# Minibinder design review: a Deinococcus insulinase family protein

The target was an insulinase family protein from Deinococcus.

Target sequence: MSYNAAAWPTVPYTHADSPALLVLSRLLRAEYLLPELREKGGAYSGAASFEPRTGLFAMSSYRDPHLARTFGVFREARAFLAGVHEERTLTEAILSASKLLDPLTSPDTAGQLRVFSDHAGYTPEVQAAYKARLLAVTLDDLRRVAETWLTPERAAYGVVTGRDPNGQDGVAELGLRFEVAEV

Starting binder sequence: MRRRRDDLEELLDRAEEAAEELIEELQEEGAKQVPFYVNDGGGDSDSPYSTRELKVMVLAVIAYQYKEFR

Predicted starting complex, target first:
């Protein structure tokens, strides 16, 4: 069993791309990562998250029998988005993301960092503008921010496993070499 | 675009703590030496995070997900 993650530095809530990144995290979780990792790959779960305060975008898998397959899935999110055309899919992701902005209805979920509504720069006016931009996100916005920010070269990768990740089939072909981390 | 340095440092401190808790919990589940493995992506000079910060953040993603589903 393995616990896998990829994390990308992106942009914080003050950046114009932030609302699209939040929506993207919800769409990828529901439409891509759960189907590919849990349903097809046999992981207990998969997640994507975006933290607007830090700009950290992440993808992860929980109790996953795979390493290289899963990192391939993380890397192919941009290709998956090219095939997403249904407005219903976008609408569901926007609604999911908007719930994260409401502290009364925003649950803590797997791999997800909570949006704080009461810190210095996140005034009611900024919150309202952010939500308005989030509700206006398009599929083209999602493709654009994914191509801009979620490249394989920008990611850091993590694995917790009882196996040697460097010895697993396909890992070297992805250009990945892992070292033990001091925490 | 500017992030608050205090908020970032606080997040990193909590992320390190969560990663240590995951290691301890996996050891209690009979995984006596379950190391964390990282690949830092070879460095992207446009990143707002150092290589060390990225390593901690990716491990924290795993740790937070583990806590949610255990």
């Amino acid at each position: 069993m393995s616990y896998n993650a990829a994390a990308w530095p992106t942009v914080p809530y003050t950046h114009a791309d932030s609302p699209a990144l939040l929506v993207l995290s919800r769409l990828l979780r529901a439409e891509y990562l759960l189907p590919e990792l849990r349903e097809k790959g046999g992981a207990y779960s998969g997640a994507a998250s975006f933290e607007p305060r830090t700009g950290l975008f992440a993808m992860s898998s929980y109790r996953d029998p795979h390493l290289a397959r899963t990192f391939g899935v993380f890397r192919e999110a941009r290709a998956f988005l090219a095939g997403v055309h249904e407005e219903r899919t976008l609408t569901e992701a926007i609604l999911s993301a908007s719930k994260l902005l409401d502290p009364l209805t925003s649950p803590d979920t797997a791999g997800q960092l909570r949006v704080f509504s009461d810190h210095a720069g996140y005034t009611p006016e900024v919150q309202a503008a952010y939500k308005a931009r989030l509700l206006a996100v398009t599929l083209d916005d999602l493709r654009r921010v994914a191509e801009t920010w979620l490249t394989p070269e920008r990611a850091a990768y993590g694995v917790v496993t009882g196996r040697d990740p460097n010895g697993q089939d396909g890992v070297a072909e992805l250009g990945l070499r892992f070292e033990v981390a001091e925490v | 675009m500017r992030r608050r340095r205090d908020d970032l440092e606080e997040l990193l401190d909590r992320a390190e703590e969560a990663a240590e808790e995951l290691i301890e919990e996996l050891q209690e589940e009979g995984a006596k030496q379950v190391p964390f493995y990282v690949n830092d992506g070879g460095g992207d000079s446009d990143s707002p995070y150092s290589t060390r910060e990225l390593k901690v953040m990716v491990l924290a993603v795993i740790a937070y997900q583990y806590k949610e589903f255990r």

All structures and binding effects described here were predicted by computation, and none was measured.

## Trial 1: Arg3Glu

Arg3Glu, in the binder's first helix, left predicted affinity about the same. Neither side chain held a steady contact with the target, which probably explains why the charge reversal was tolerated. Binder Asp7 gained a hydrogen bond to target His119, but the starting design remained the baseline.

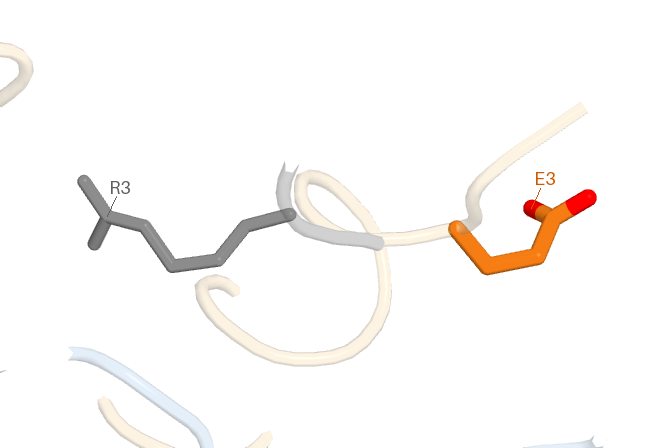
Arg3Glu is shown with the old side chain gray and the new one orange; target residues, blue in close-ups, are too distant to appear. Here and below, any dashes link polar atoms that lie close in one sampled model; some don't hold up in repeat predictions, and the text doesn't count them.

## Trial 2: Asp46Thr and Tyr64Phe

Pairing Asp46Thr in a loop with Tyr64Phe in the second helix made little difference to predicted binding, and neither was kept. Binder position 46 only grazed target Arg154 before and after. Tyr64 had rested against target Leu113, whereas phenylalanine merely brushed target Ala110, suggesting that the original packing contributed little.

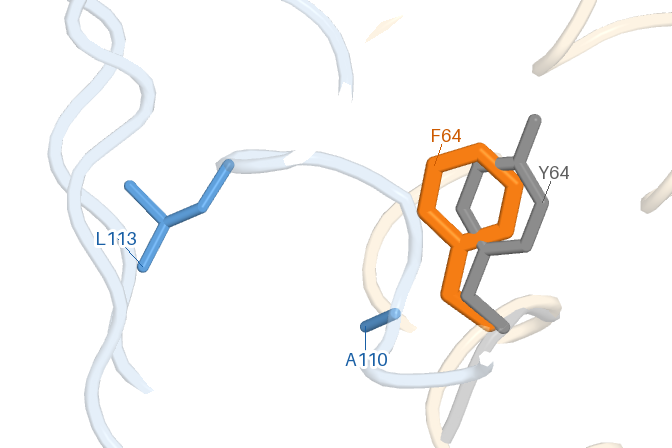
Tyr64Phe is shown with target Ala110 and Leu113.

## Trial 3: Asp7Val

With Asp7Val in the first helix, the design was about as likely to bind, by the model, and the baseline stood. Valine still lay against target Arg53 but could not form aspartate's salt bridge, so that charge pair appeared dispensable.

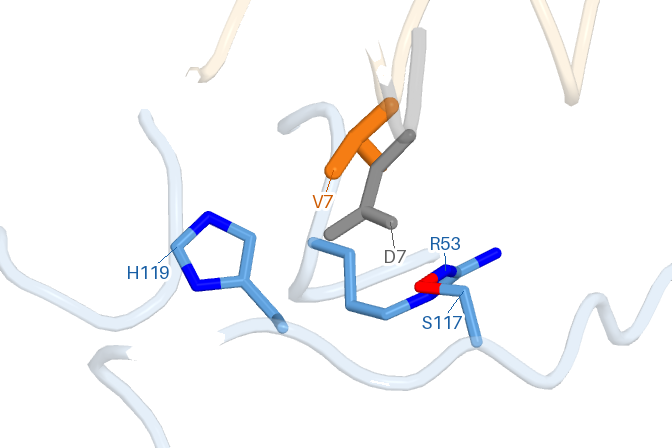
Asp7Val is shown with target Arg53, Ser117 and His119.

## Trial 4: Ile62Met, Gln65Leu and Phe69Asn

Ile62Met, Gln65Leu and Phe69Asn, all in the second helix, were predicted to diminish binding sharply and were discarded. Ile62 had nestled against target residues Tyr3 to Ala5 and Gly158 to Val160. Gln65 had hydrogen-bonded to target Ser60, and Phe69 had covered target Tyr44, Ser45 and Tyr62.

The mutant could not be placed reliably, leaving no new contacts to compare. Flexible methionine may have fitted poorly where branched isoleucine had sat, but no single mutation was isolated.

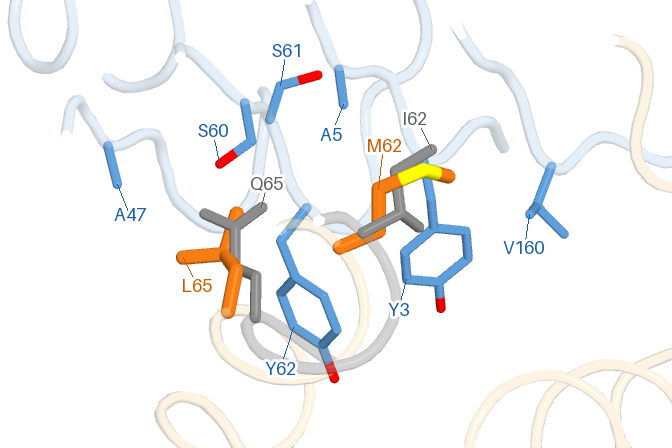
Ile62Met and Gln65Leu are shown with target residues including Tyr3, Ala5, Ser60, Tyr62 and Val160.

## Trial 5: Ala31Leu

Ala31Leu, in the loop before the binder's strand, increased predicted affinity and became part of the baseline. Neither alanine nor the larger leucine touched the target consistently, so the contacts did not explain the gain.

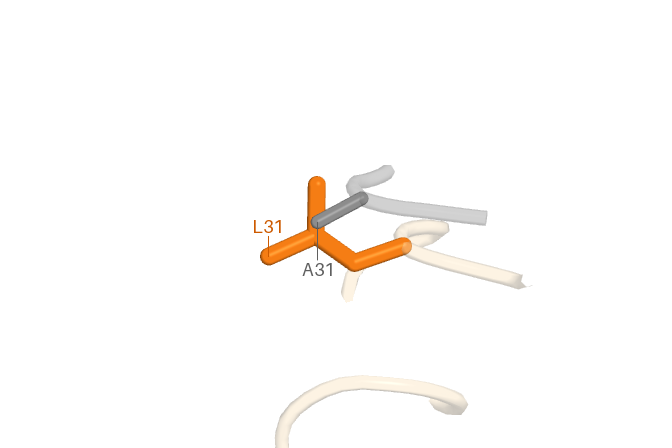
Ala31Leu is shown with no target residue near enough to draw.

## Trial 6: Gln33Lys

The strand mutation Gln33Lys had no clear effect on predicted binding and was not retained. Glutamine had made no lasting contact, and lysine only skimmed target Thr161 and Gly162, apparently too lightly to matter.

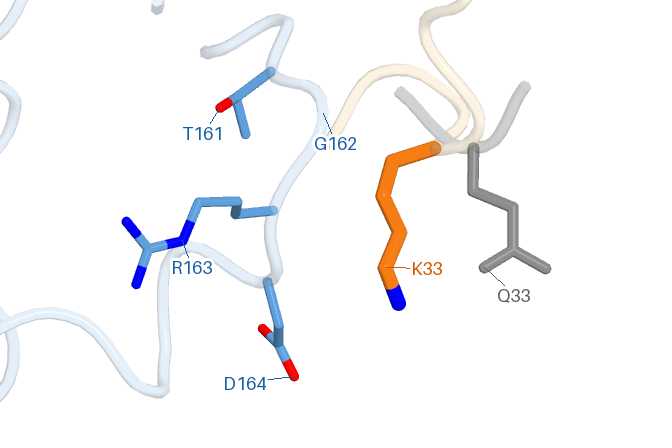
Gln33Lys is shown with target Thr161, Gly162, Arg163 and Asp164.

## Trial 7: Asp7Glu, Asn39Pro and Gln65Leu

Combining Asp7Glu, Asn39Pro and Gln65Leu made the design far less likely to bind, by the model, and the set was dropped. In the baseline, Asp7 had engaged target Arg53 and His119, and Gln65 had hydrogen-bonded to target Ser60. Asn39, just past the binder's strand, had bonded to the backbones of target Tyr157 and Arg177.

No dependable binding geometry emerged for the mutant. Proline lacks an amide hydrogen and restricts the backbone, so it may have disrupted strand pairing, although the other mutations could have contributed.

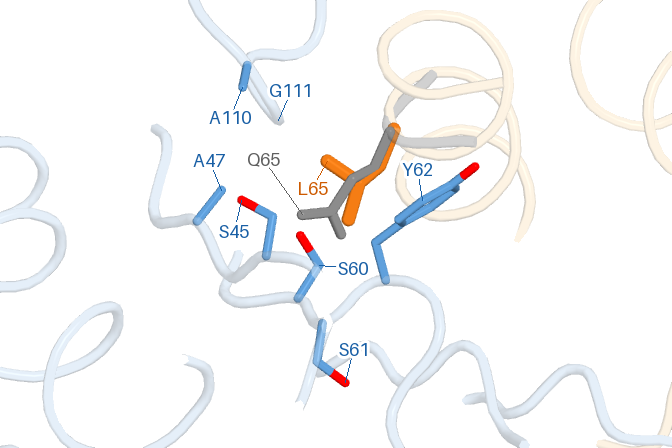
Gln65Leu is shown with target residues including Ala47, Ser60, Ser61 and Tyr62.

## Trial 8: Ile23Ala, Gly41Ser and Asp46Val

After Ile23Ala in the first helix and the loop mutations Gly41Ser and Asp46Val, predicted affinity decreased, so the baseline was kept. Alanine scarcely reached target Val183, where isoleucine had packed. Serine lost glycine's faint contact with target Glu153 and Ala155, and valine gave up the salt bridge that Asp46 made with target Arg154 in this baseline. Lost packing, lost charge pairing or a less flexible loop could each have been responsible.

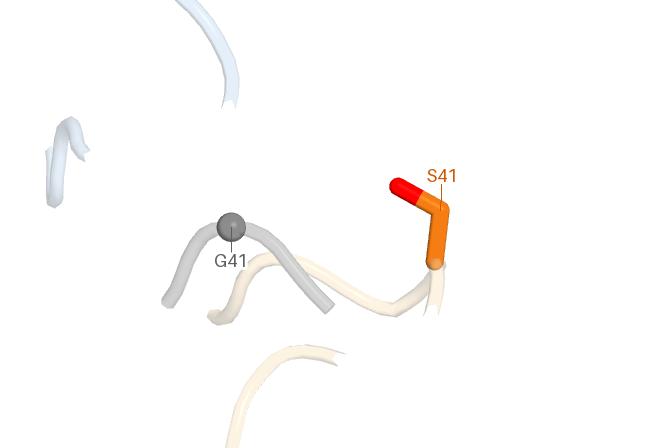
Gly41Ser is shown with no target residue within drawing range.

## Trial 9: Pro35Gly and Gly42Ala

Pro35Gly in the strand and Gly42Ala in the following loop were predicted to boost binding greatly, and both entered the baseline. Proline had only brushed target Val159 to Thr161, whereas glycine formed a backbone hydrogen bond with Val159. Binder position 42, previously free, now paired with the backbone of target Glu153 and leaned on target Arg154.

The binder also shifted, bringing its Leu26 against target Tyr3 and Val160. Target Val159 had originally paired with binder Tyr37, so the strand appeared to have changed register. Restoring an amide hydrogen at position 35 may have allowed this, but the two mutations were not tested separately.

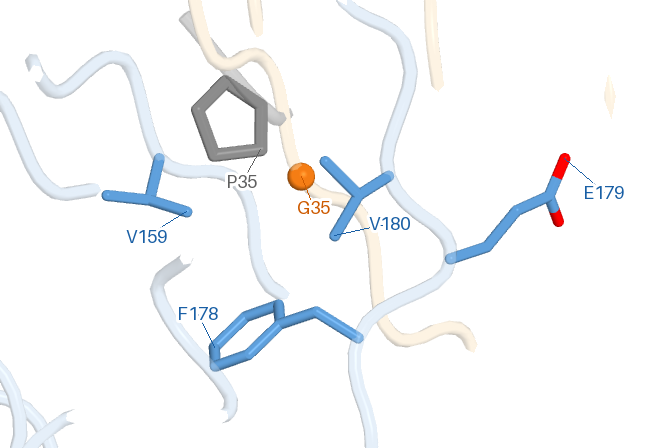
Pro35Gly is shown with target Val159, Phe178, Glu179 and Val180, with the old binder overlaid on the new pose.

## Trial 10: Lys32Thr

Lys32Thr, at the start of the strand, left predicted affinity essentially unchanged and was set aside. Both residues made backbone hydrogen bonds with target Thr161 and Val183 and sat against Val183. This position seemed to work mainly through its backbone.

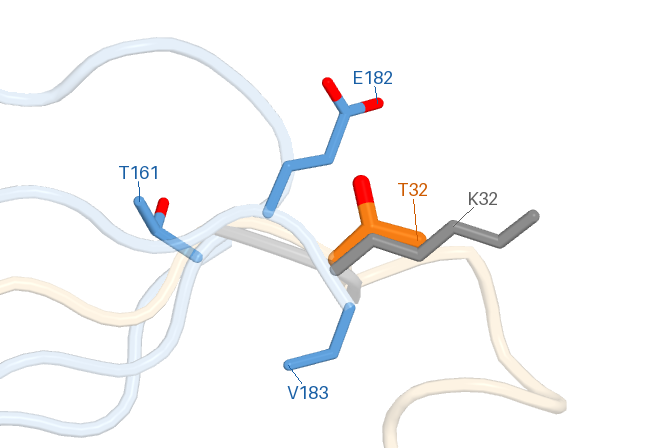
Lys32Thr is shown with target Thr161, Glu182 and Val183.

## Trial 11: Val58Leu, Phe69Asn and Arg70Gln

Val58Leu and Phe69Asn in the second helix, with Arg70Gln at the C-terminus, made the design more likely to bind, by the model. All three were carried forward. Leucine kept valine's contacts with target Ala5, Tyr157 and Gly158 and also reached Ala6, Ala7 and Ala156. These mostly small target residues plausibly left room for a longer hydrophobic side chain.

Asn69 stayed against target Tyr62 but lost target Ser45, while Gln70 hydrogen-bonded to that tyrosine, which arginine had hardly reached. The gain could have come from fuller packing, the new polar contact or both.

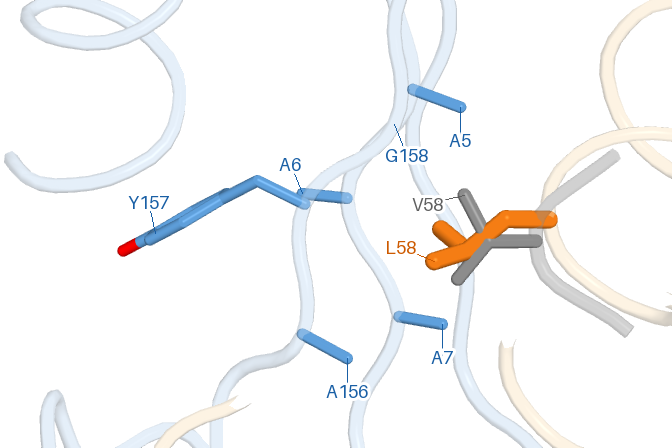
Val58Leu is shown with target Ala5 to Ala7 and Ala156 to Gly158.

## Trial 12: Tyr37Phe and Pro48Leu

With Tyr37Phe in the strand and Pro48Leu in the loop, predicted binding held level, and the baseline stayed. Phenylalanine preserved the backbone bond to target Tyr157 and the packing against target Tyr157, Leu176, Arg177 and Phe178, so the hydroxyl seemed unnecessary. Leu48 settled against target Thr54, which proline had only grazed, without evident benefit.

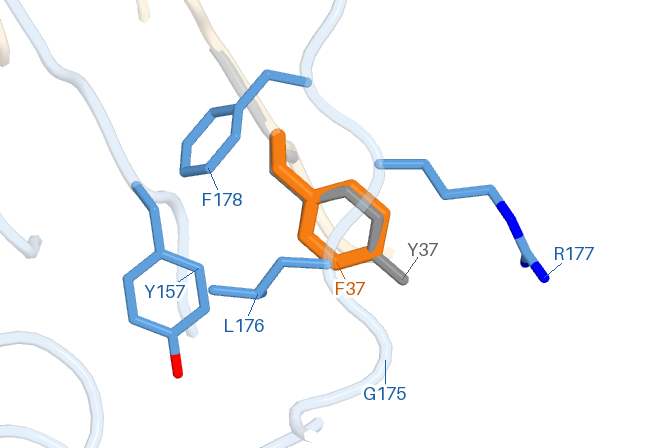
Tyr37Phe is shown with target Tyr157 and Gly175 to Phe178.

## Trial 13: Lys32Thr, Gln33Lys and Val61Thr

The strand mutations Lys32Thr and Gln33Lys, with Val61Thr in the second helix, produced no appreciable change in predicted affinity and were not adopted. Both strand positions kept their backbone bonds, while target Glu182 gained a hydrogen bond from Thr32 and a salt bridge from Lys33. Thr61, similar in shape to valine, still met target Ala58. The new polar contacts may have done little more than replace interactions with water.

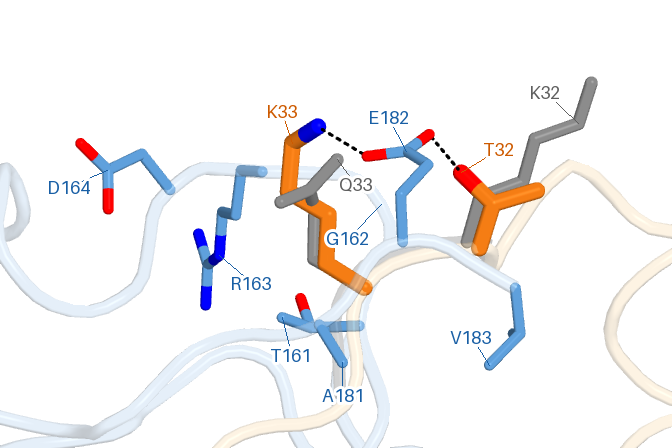
Gln33Lys and Lys32Thr are shown with target Thr161 to Asp164 and Ala181 to Val183.

## Trial 14: Gln27Lys, Gln33Lys and Gln65Leu

A design carrying Gln27Lys, Gln33Lys and Gln65Leu was about as likely to bind as the baseline, by the model, and did not replace it. In the first helix, Lys27 stayed against target Val183 but lost glutamine's hydrogen bond to it. Lys33 again paired with target Glu182.

Leu65 gave up hydrogen bonds to target Ser60 and Ser61 while extending its packing to target Gly46 and Ala47. This tolerance suggested that Gln65Leu alone did not explain trials 4 and 7, though those preceded the shift in pose.

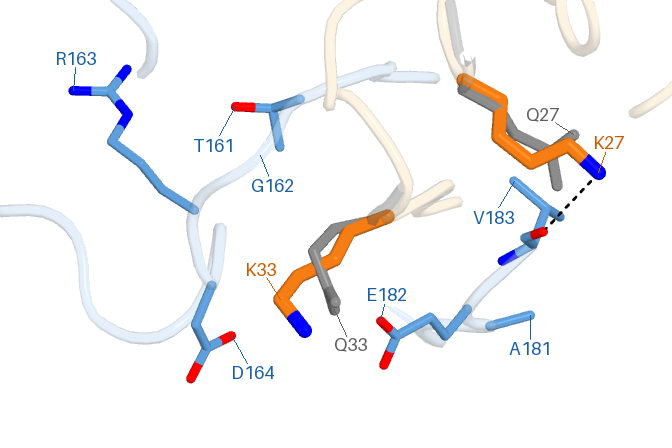
Gln33Lys and Gln27Lys are shown with target Thr161 to Asp164 and Ala181 to Val183.

## Trial 15: Gln33Lys

Tried alone on the current baseline, Gln33Lys was neutral for predicted affinity and was left out. Lysine kept glutamine's backbone bond to target Thr161 and added the salt bridge to target Glu182. Its proximity to positively charged target Arg163 may have offset that attraction.

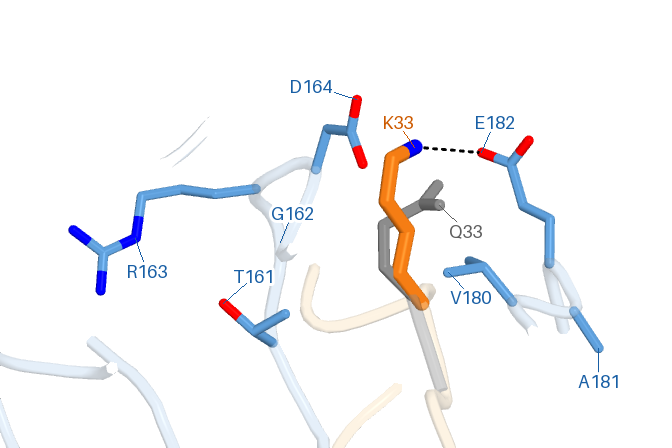
Gln33Lys is shown with target Thr161 to Asp164 and Val180 to Glu182.

## Final design and what the target wants

The best design came from trial 11 and carried Ala31Leu, Pro35Gly, Gly42Ala, Val58Leu, Phe69Asn and Arg70Gln. Its predicted affinity was far higher than that of the starting design, and its interface was modelled with confidence.

Final binder sequence: MRRRRDDLEELLDRAEEAAEELIEELQEEGLKQVGFYVNDGAGDSDSPYSTRELKVMLLAVIAYQYKENQ

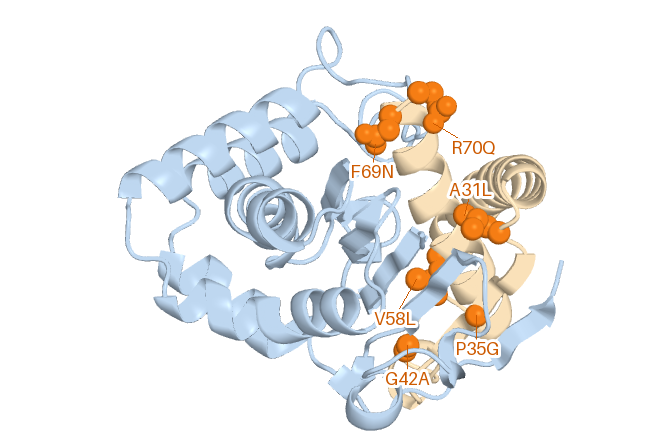
The final complex is shown with the target pale blue, the binder pale orange and the mutated side chains as orange spheres.

The predictions favored backbone pairing along binder residues 32 to 42, against target Glu153 to Thr161 and Glu179 to Val183. Gly35 and Ala42 were favored together, and either tyrosine or phenylalanine served at position 37. Leucine was preferred to alanine at 31, where it ultimately lay against target Tyr3 and Thr161.

On the helices, the favored design placed aliphatic Leu58 and Ile62 over the target strands around Ala5 and Gly158, Ile23 against target Val183, and Leu26 against target Tyr3 and Val160. Near target Tyr62, binder position 65 accepted glutamine or leucine, and polar Asn69 and Gln70 were favored alongside Leu58.

Adding a salt bridge at binder position 33, or removing one at 7, made little predicted difference. The predictions argued against proline at the backbone-pairing positions 35 and 39, methionine at 62, and the set of Ala23, Ser41 and Val46, although each of these cautions rested on combined mutations.